# Fitting a helical minibinder to a SpoIIAA-like protein

How can a small protein cover a surface where oily and charged side chains lie side by side? Burying nonpolar groups is favorable, but stripping water from a charge is costly unless a partner compensates. A mostly helical site on the target, a SpoIIAA-like protein from Thalassobaculum, poses this problem to a 72-residue minibinder.

Target sequence: MSPEGTAHPASVATGEVPGGRISWEVDYRRLVLIIRLCGGVTDDDLSNGVPEIWHRHPEVLDCATLVDARELTGEGKYGWRGLRDVSSAWKRFAMGRDAGTRVAIVLRDTLLTKLARAVSFDYPGSVFRIFFSVEDAEDWLGMR

Starting binder: MPELARMAGTLEEIAEDLRQRGAPFYDDFARFVRWFRASAERATERGDESAAAFLRREFKRNLDRFMGLLEQ

Computed backbone of the complex, before any changes:
Amino acid sequence: MSPEGTAHPASVATGEVPGGRISWEVDYRRLVLIIRLCGGVTDDDLSNGVPEIWHRHPEVLDCATLVDARELTGEGKYGWRGLRDVSSAWKRFAMGRDAGTRVAIVLRDTLLTKLARAVSFDYPGSVFRIFFSVEDAEDWLGMR
Amino acid sequence: MPELARMAGTLEEIAEDLRQRGAPFYDDFARFVRWFRASAERATERGDESAAAFLRREFKRNLDRFMGLLEQ
Repeated sequence: MSPEGTAHPASVATGEVPGGRISWEVDYRRLVLIIRLCGGVTDDDLSNGVPEIWHRHPEVLDCATLVDARELTGEGKYGWRGLRDVSSAWKRFAMGRDAGTRVAIVLRDTLLTKLARAVSFDYPGSVFRIFFSVEDAEDWLGMR
Repeated sequence: MPELARMAGTLEEIAEDLRQRGAPFYDDFARFVRWFRASAERATERGDESAAAFLRREFKRNLDRFMGLLEQ
């Protein structure tokens, strides 16, 4: 299936998880899922909201993922439980079909950075990296 | 290179962050991390897959416990 061979198809899909704290975009030209976490994101937002994106758009298995978490405020108390739940959900969703996929996470909180790395041990096929700037993450993902 | 060593390193980094934040459970967490490192080294040296599986479960269980205390 050629995304550029169709007469001007949508090259981007966008949406929000209920509550508006998580927005997402699938860029079909670059094959990247972008997830933006803003404000008081909770563990439940992560656990219930993020997997819904994958189920609605299963083509994300062919995409790299950029998680932009720079606008998190910490008020939502998200942390280990949400990260662990997302990891378990991805494992069930991907069923090993995610070999070699790259996940870049952009964070400002150093503890959450280490927790994200800790949860990555449940992602047997994916390659995780943590960044402090979107520019570095985009370079690593090949978006620029 | 064994996954257990990377897990131990990650726990050590988390412990340092918890130390800097003044977590009241830091001493208990640091004790777990030291135990994990030593046990991971033994399991790796012996090729003990059963011990490795146990340590992977303990990694998750203890992170659930301690991070639950922090996220209250």

All structures and binding effects here are computed rather than measured, so they may be mistaken. Each mutant of the binder is made from, and compared with, the best design so far, called the template.

## 1. D17E

Q: What does D17E, a longer acid in helix 1, do?

A: The modelled interface improves, and E17 enters the template. Aspartate already touches target L111 and forms a salt bridge with K114. Glutamate keeps both, lies against K114 and T110, and hydrogen-bonds to T110, probably thanks to its extra reach.

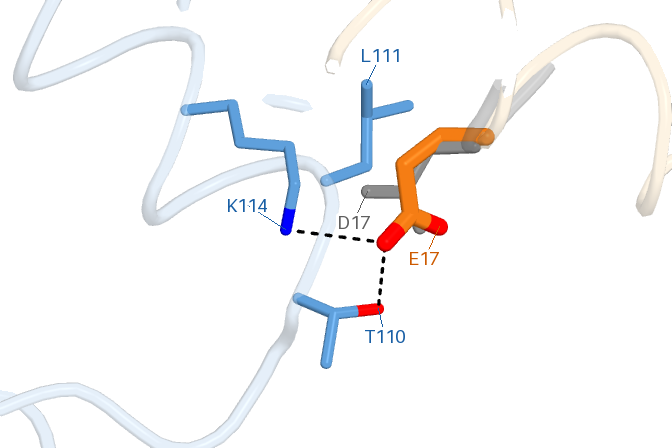
D17E beside target T110, L111 and K114, with the old side chain gray, the new one orange and target residues blue. Only one of the repeated predictions is pictured each time, with dashes for its possible hydrogen bonds; the text counts only contacts that most of the models share.

## 2. L63Q

Q: How does the polar substitution L63Q fare in helix 3?

A: The modelled interface deteriorates sharply. Leucine rests against target W80, whereas the mutant cannot be placed reliably on the target. An amide is presumably a poor substitute for hydrocarbon beside this ring.

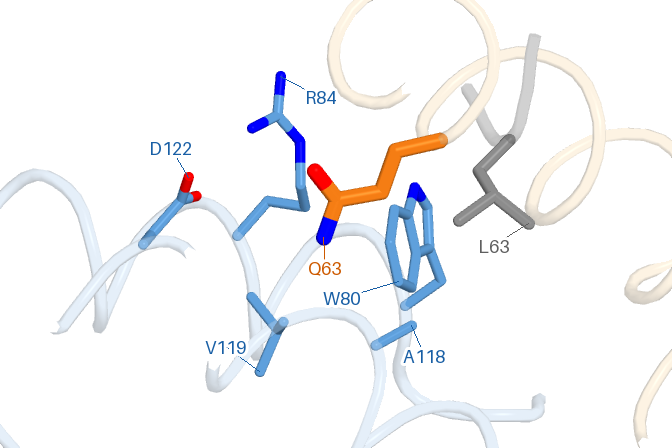
L63Q laid onto the template's pose, with target W80, R84 and A118.

## 3. E13I

Q: What follows when E13I replaces a helix 1 acid with a branched hydrocarbon?

A: The modelled interface deteriorates. Isoleucine still touches target K114 but cannot keep glutamate's salt bridge to R117, which suggests that the charge is useful.

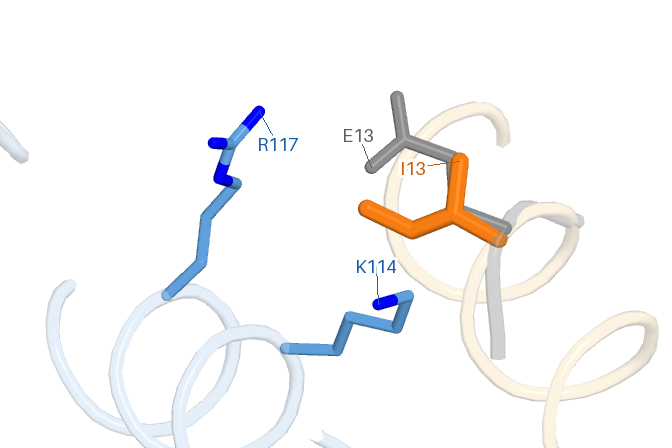
E13I with target K114 and R117.

## 4. K60Q

Q: Does removing a helix 3 charge with K60Q matter?

A: The modelled interface is about the same, so the template keeps lysine. A salt bridge with target D122 gives way to glancing contact with R84 and D122. That bridge apparently contributes little overall.

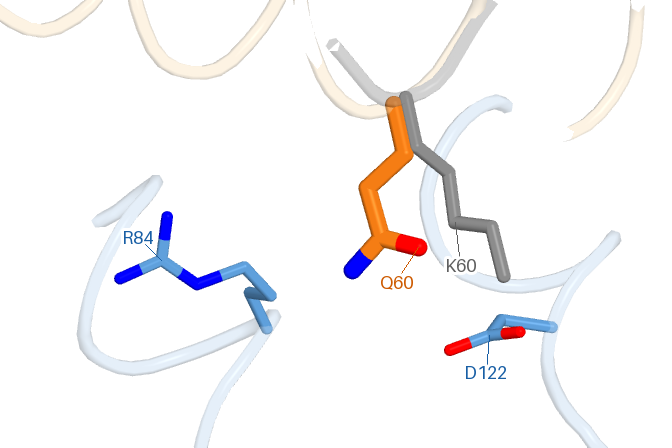
K60Q with target R84 and D122.

## 5. F59I

Q: F59I trades a helix 3 ring for a smaller nonpolar group; with what result?

A: This mutation makes the modelled interface deteriorate. Phenylalanine lies against target A118 and F121, while isoleucine, probably too short, holds no consistent contact. Binder R56 gains a hydrogen bond to the backbone of target F121, evidently not enough to compensate.

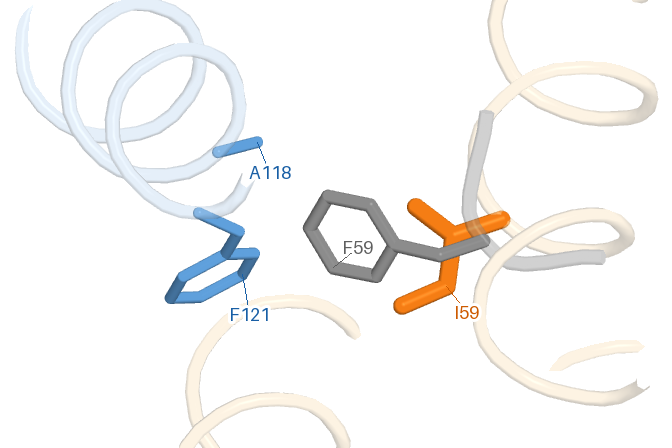
F59I with target A118 and F121.

## 6. M67E

Q: What happens when M67E puts an acid into helix 3?

A: The modelled interface deteriorates severely. Methionine nestles against target W80 and L115; with glutamate, no dependable bound arrangement emerges. The likely cost is pressing a charge onto a nonpolar patch.

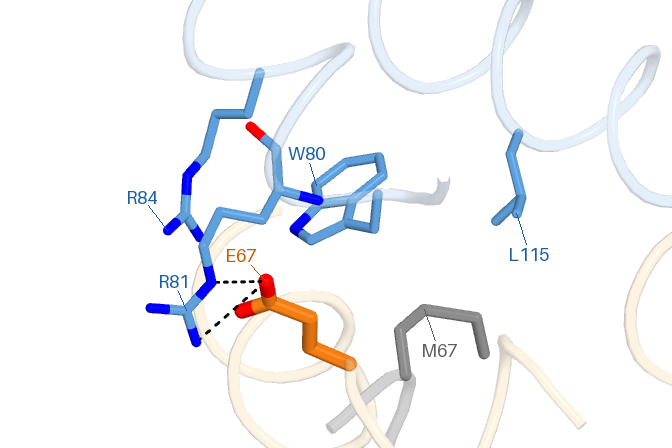
M67E with target W80, R81, R84 and L115.

## 7. E13P

Q: How does helix 1 respond to E13P?

A: A large deterioration of the modelled interface follows. Like isoleucine, proline keeps contact with target K114 and loses the R117 salt bridge. It also lacks the backbone hydrogen-bond donor that a helix uses, which may explain the heavier penalty.

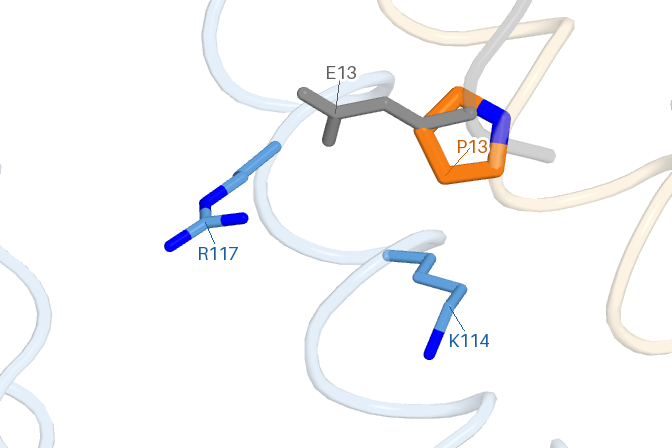
E13P with target K114 and R117.

## 8. R6W

Q: What comes of R6W, a large aromatic early in helix 1?

A: The modelled interface deteriorates. Arginine touches target F121, and tryptophan touches both F121 and R117, so the contacts do not explain the loss.

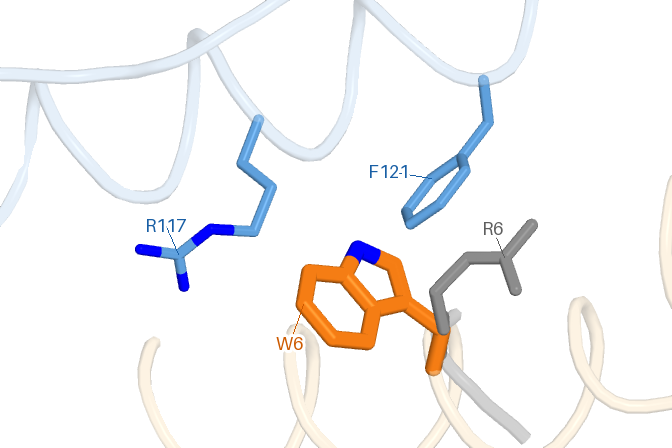
R6W with target R117 and F121.

## 9. E17M

Q: E17M keeps a long side chain in helix 1 but drops its charge; what is the effect?

A: The modelled interface deteriorates greatly. Methionine still meets target T110, L111 and K114, but without the hydrogen bond or salt bridge. Binder R21 also loses its bridge to target D109, although binder E13 gains one to K114. Position 17 seems to need polar chemistry as well as reach.

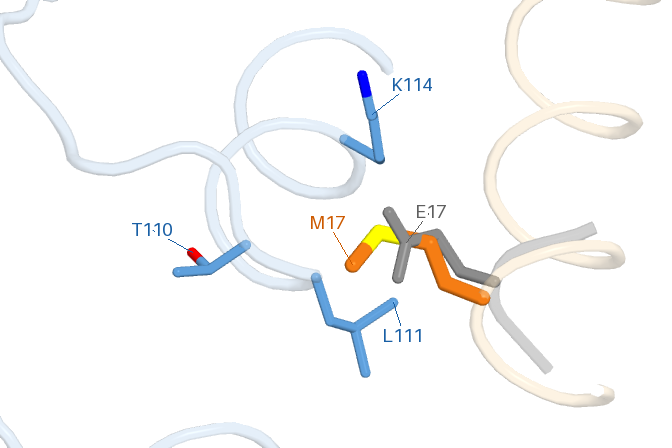
E17M with target T110, L111 and K114.

## 10. E3H

Q: Does E3H, near the start of helix 1, make a difference?

A: Little changes in the modelled interface, and E3 stays. Both side chains touch target F121, a contact that appears not to require an acid.

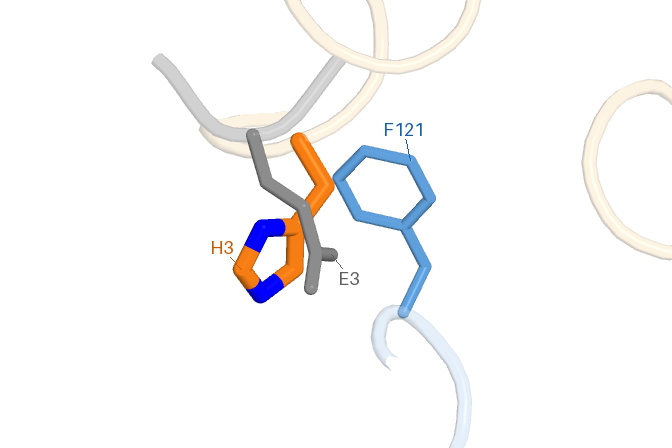
E3H with target F121.

## 11. L70F

Q: What does L70F, a ring late in helix 3, bring?

A: The modelled interface holds level, and L70 is retained. Leucine only grazes target L111, while phenylalanine settles against it, and binder K60 gains contact with target D122. The added contact brings no clear predicted benefit.

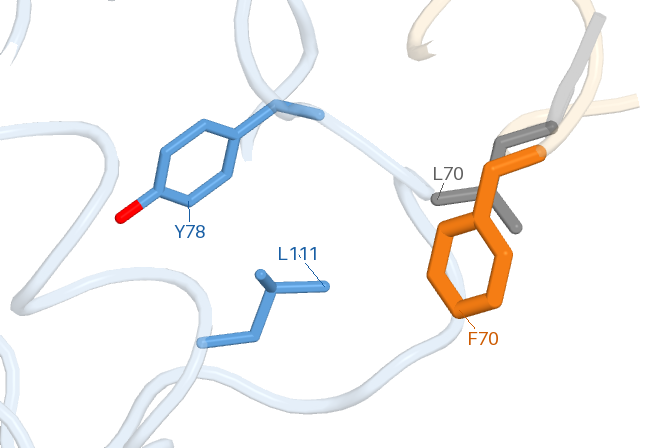
L70F with target Y78 and L111.

## 12. M7Y

Q: How does M7Y, exchanging a flexible chain for a ring in helix 1, compare?

A: It leaves the modelled interface much as it is and is not carried forward. Tyrosine takes over methionine's contact with target F121, while binder E3 loses its own. This edge of the site seems tolerant of either residue.

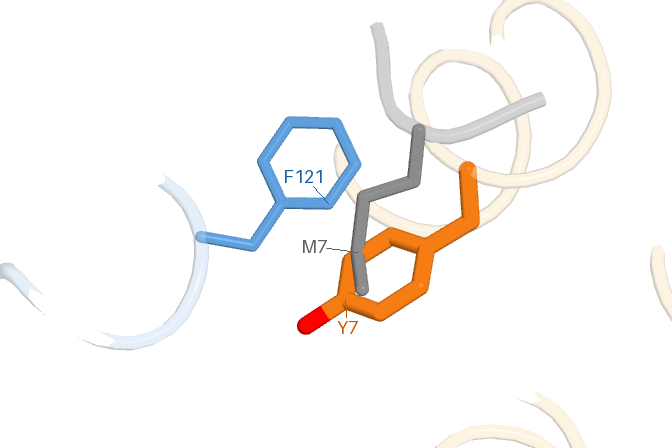
M7Y with target F121.

## 13. T10W

Q: What if T10W enlarges a small residue midway along helix 1?

A: The modelled interface deteriorates steeply. Threonine sits against target A118; tryptophan spreads over R117, A118 and F121, and binder R6 loses contact with F121. The bulky ring may disturb the close fit between the helices.

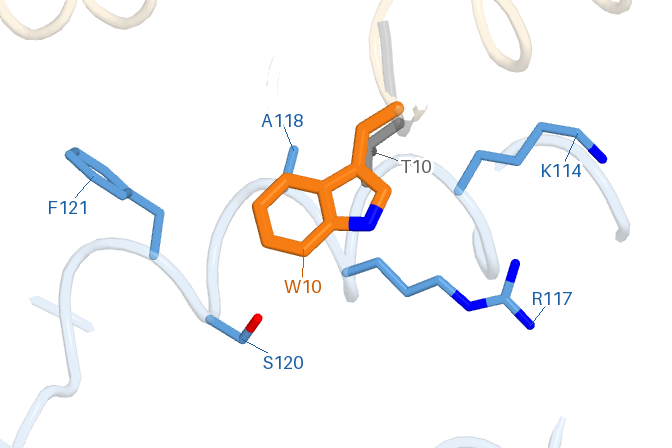
T10W with target R117, A118 and F121.

## 14. L63W

Q: How does L63W, a larger hydrophobic residue in helix 3, perform?

A: The modelled interface deteriorates badly. In place of leucine's contact with target W80, there is no trustworthy placement of the binder. Together with L63Q, this suggests that both size and polarity are restricted here.

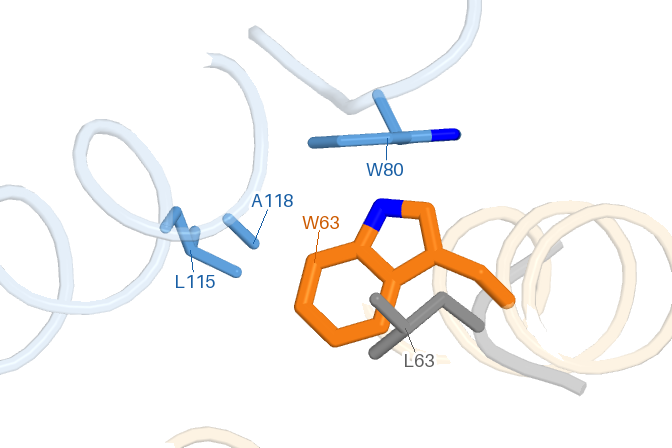
L63W with target W80, L115 and A118.

## 15. I14L

Q: I14L moves a side-chain branch in helix 1; what results?

A: The modelled interface improves, and L14 joins E17 in the template. Isoleucine touches target K114, whereas leucine also reaches L115. Binder E17 gains a hydrogen bond to the backbone of target L111, though it no longer lies snugly along K114. Branching farther from the backbone probably suits this nonpolar surface.

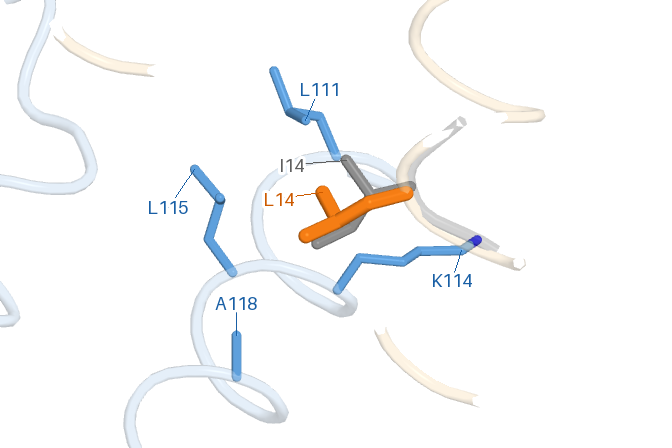
I14L with target L111, K114, L115 and A118.

## 16. T10V

Q: What does swapping a hydroxyl for a methyl with T10V do in helix 1?

A: The modelled interface is essentially unchanged, so T10 remains. Valine keeps threonine's contacts with target R117 and A118 and adds F121, while binder E17 settles against target K114 again. Taken with T10W, size seems to matter more than the hydroxyl.

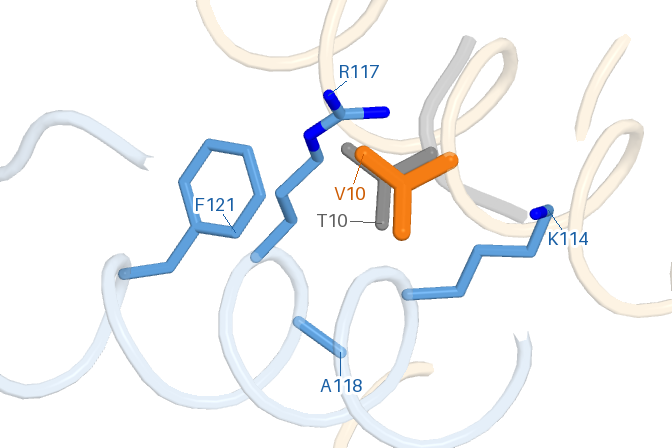
T10V with target K114, R117, A118 and F121.

## 17. K60F

Q: What happens when K60F replaces a helix 3 charge with a ring?

A: The modelled interface improves, and F60 is kept. In this template, lysine sits near the like charge of target K91. Phenylalanine instead lies against target R84, F121 and D122, and binder R56 gains a hydrogen bond to the F121 backbone. Since K60Q removes the charge to little effect in an earlier template, the ring's packing is the likelier cause.

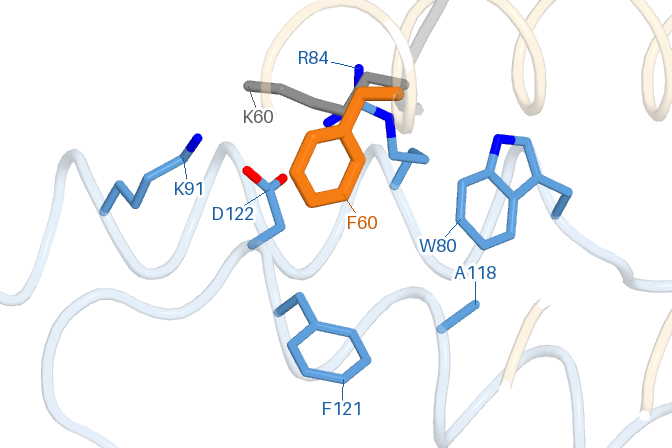
K60F with target R84, K91, F121 and D122.

## What the target asks of a binder

The best design overall is I14L/D17E/K60F, whose modelled interface is confidently predicted and improves greatly on the start.

Final binder: MPELARMAGTLEELAEELRQRGAPFYDDFARFVRWFRASAERATERGDESAAAFLRREFFRNLDRFMGLLEQ

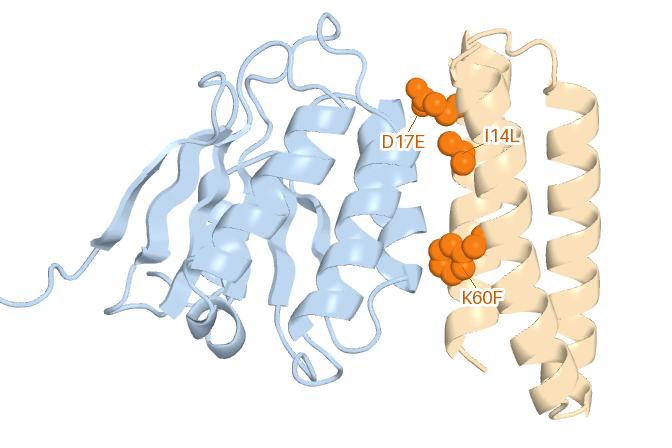
The final complex, with the target pale blue, the binder pale orange and the I14L/D17E/K60F side chains as orange spheres.

Along binder helix 1, the predictions favor a small threonine or valine at 10 facing target A118, leucine at 14 reaching L115, and glutamates at 13 and 17 pairing with R117 and K114. Along helix 3, they favor leucine at 63 and methionine at 67 against target W80, and phenylalanines at 59 and 60 around F121. Binder positions 3, 7 and 70 tolerate the substitutions tried, without gain.

The predictions argue against removing the acids at 13 or 17, placing proline at 13, shrinking the residue at 59, or putting glutamine at 63 or glutamate at 67. They also disfavor tryptophan at 6, 10 and 63: side chains matched to the local shape and charge fare better than bulk alone.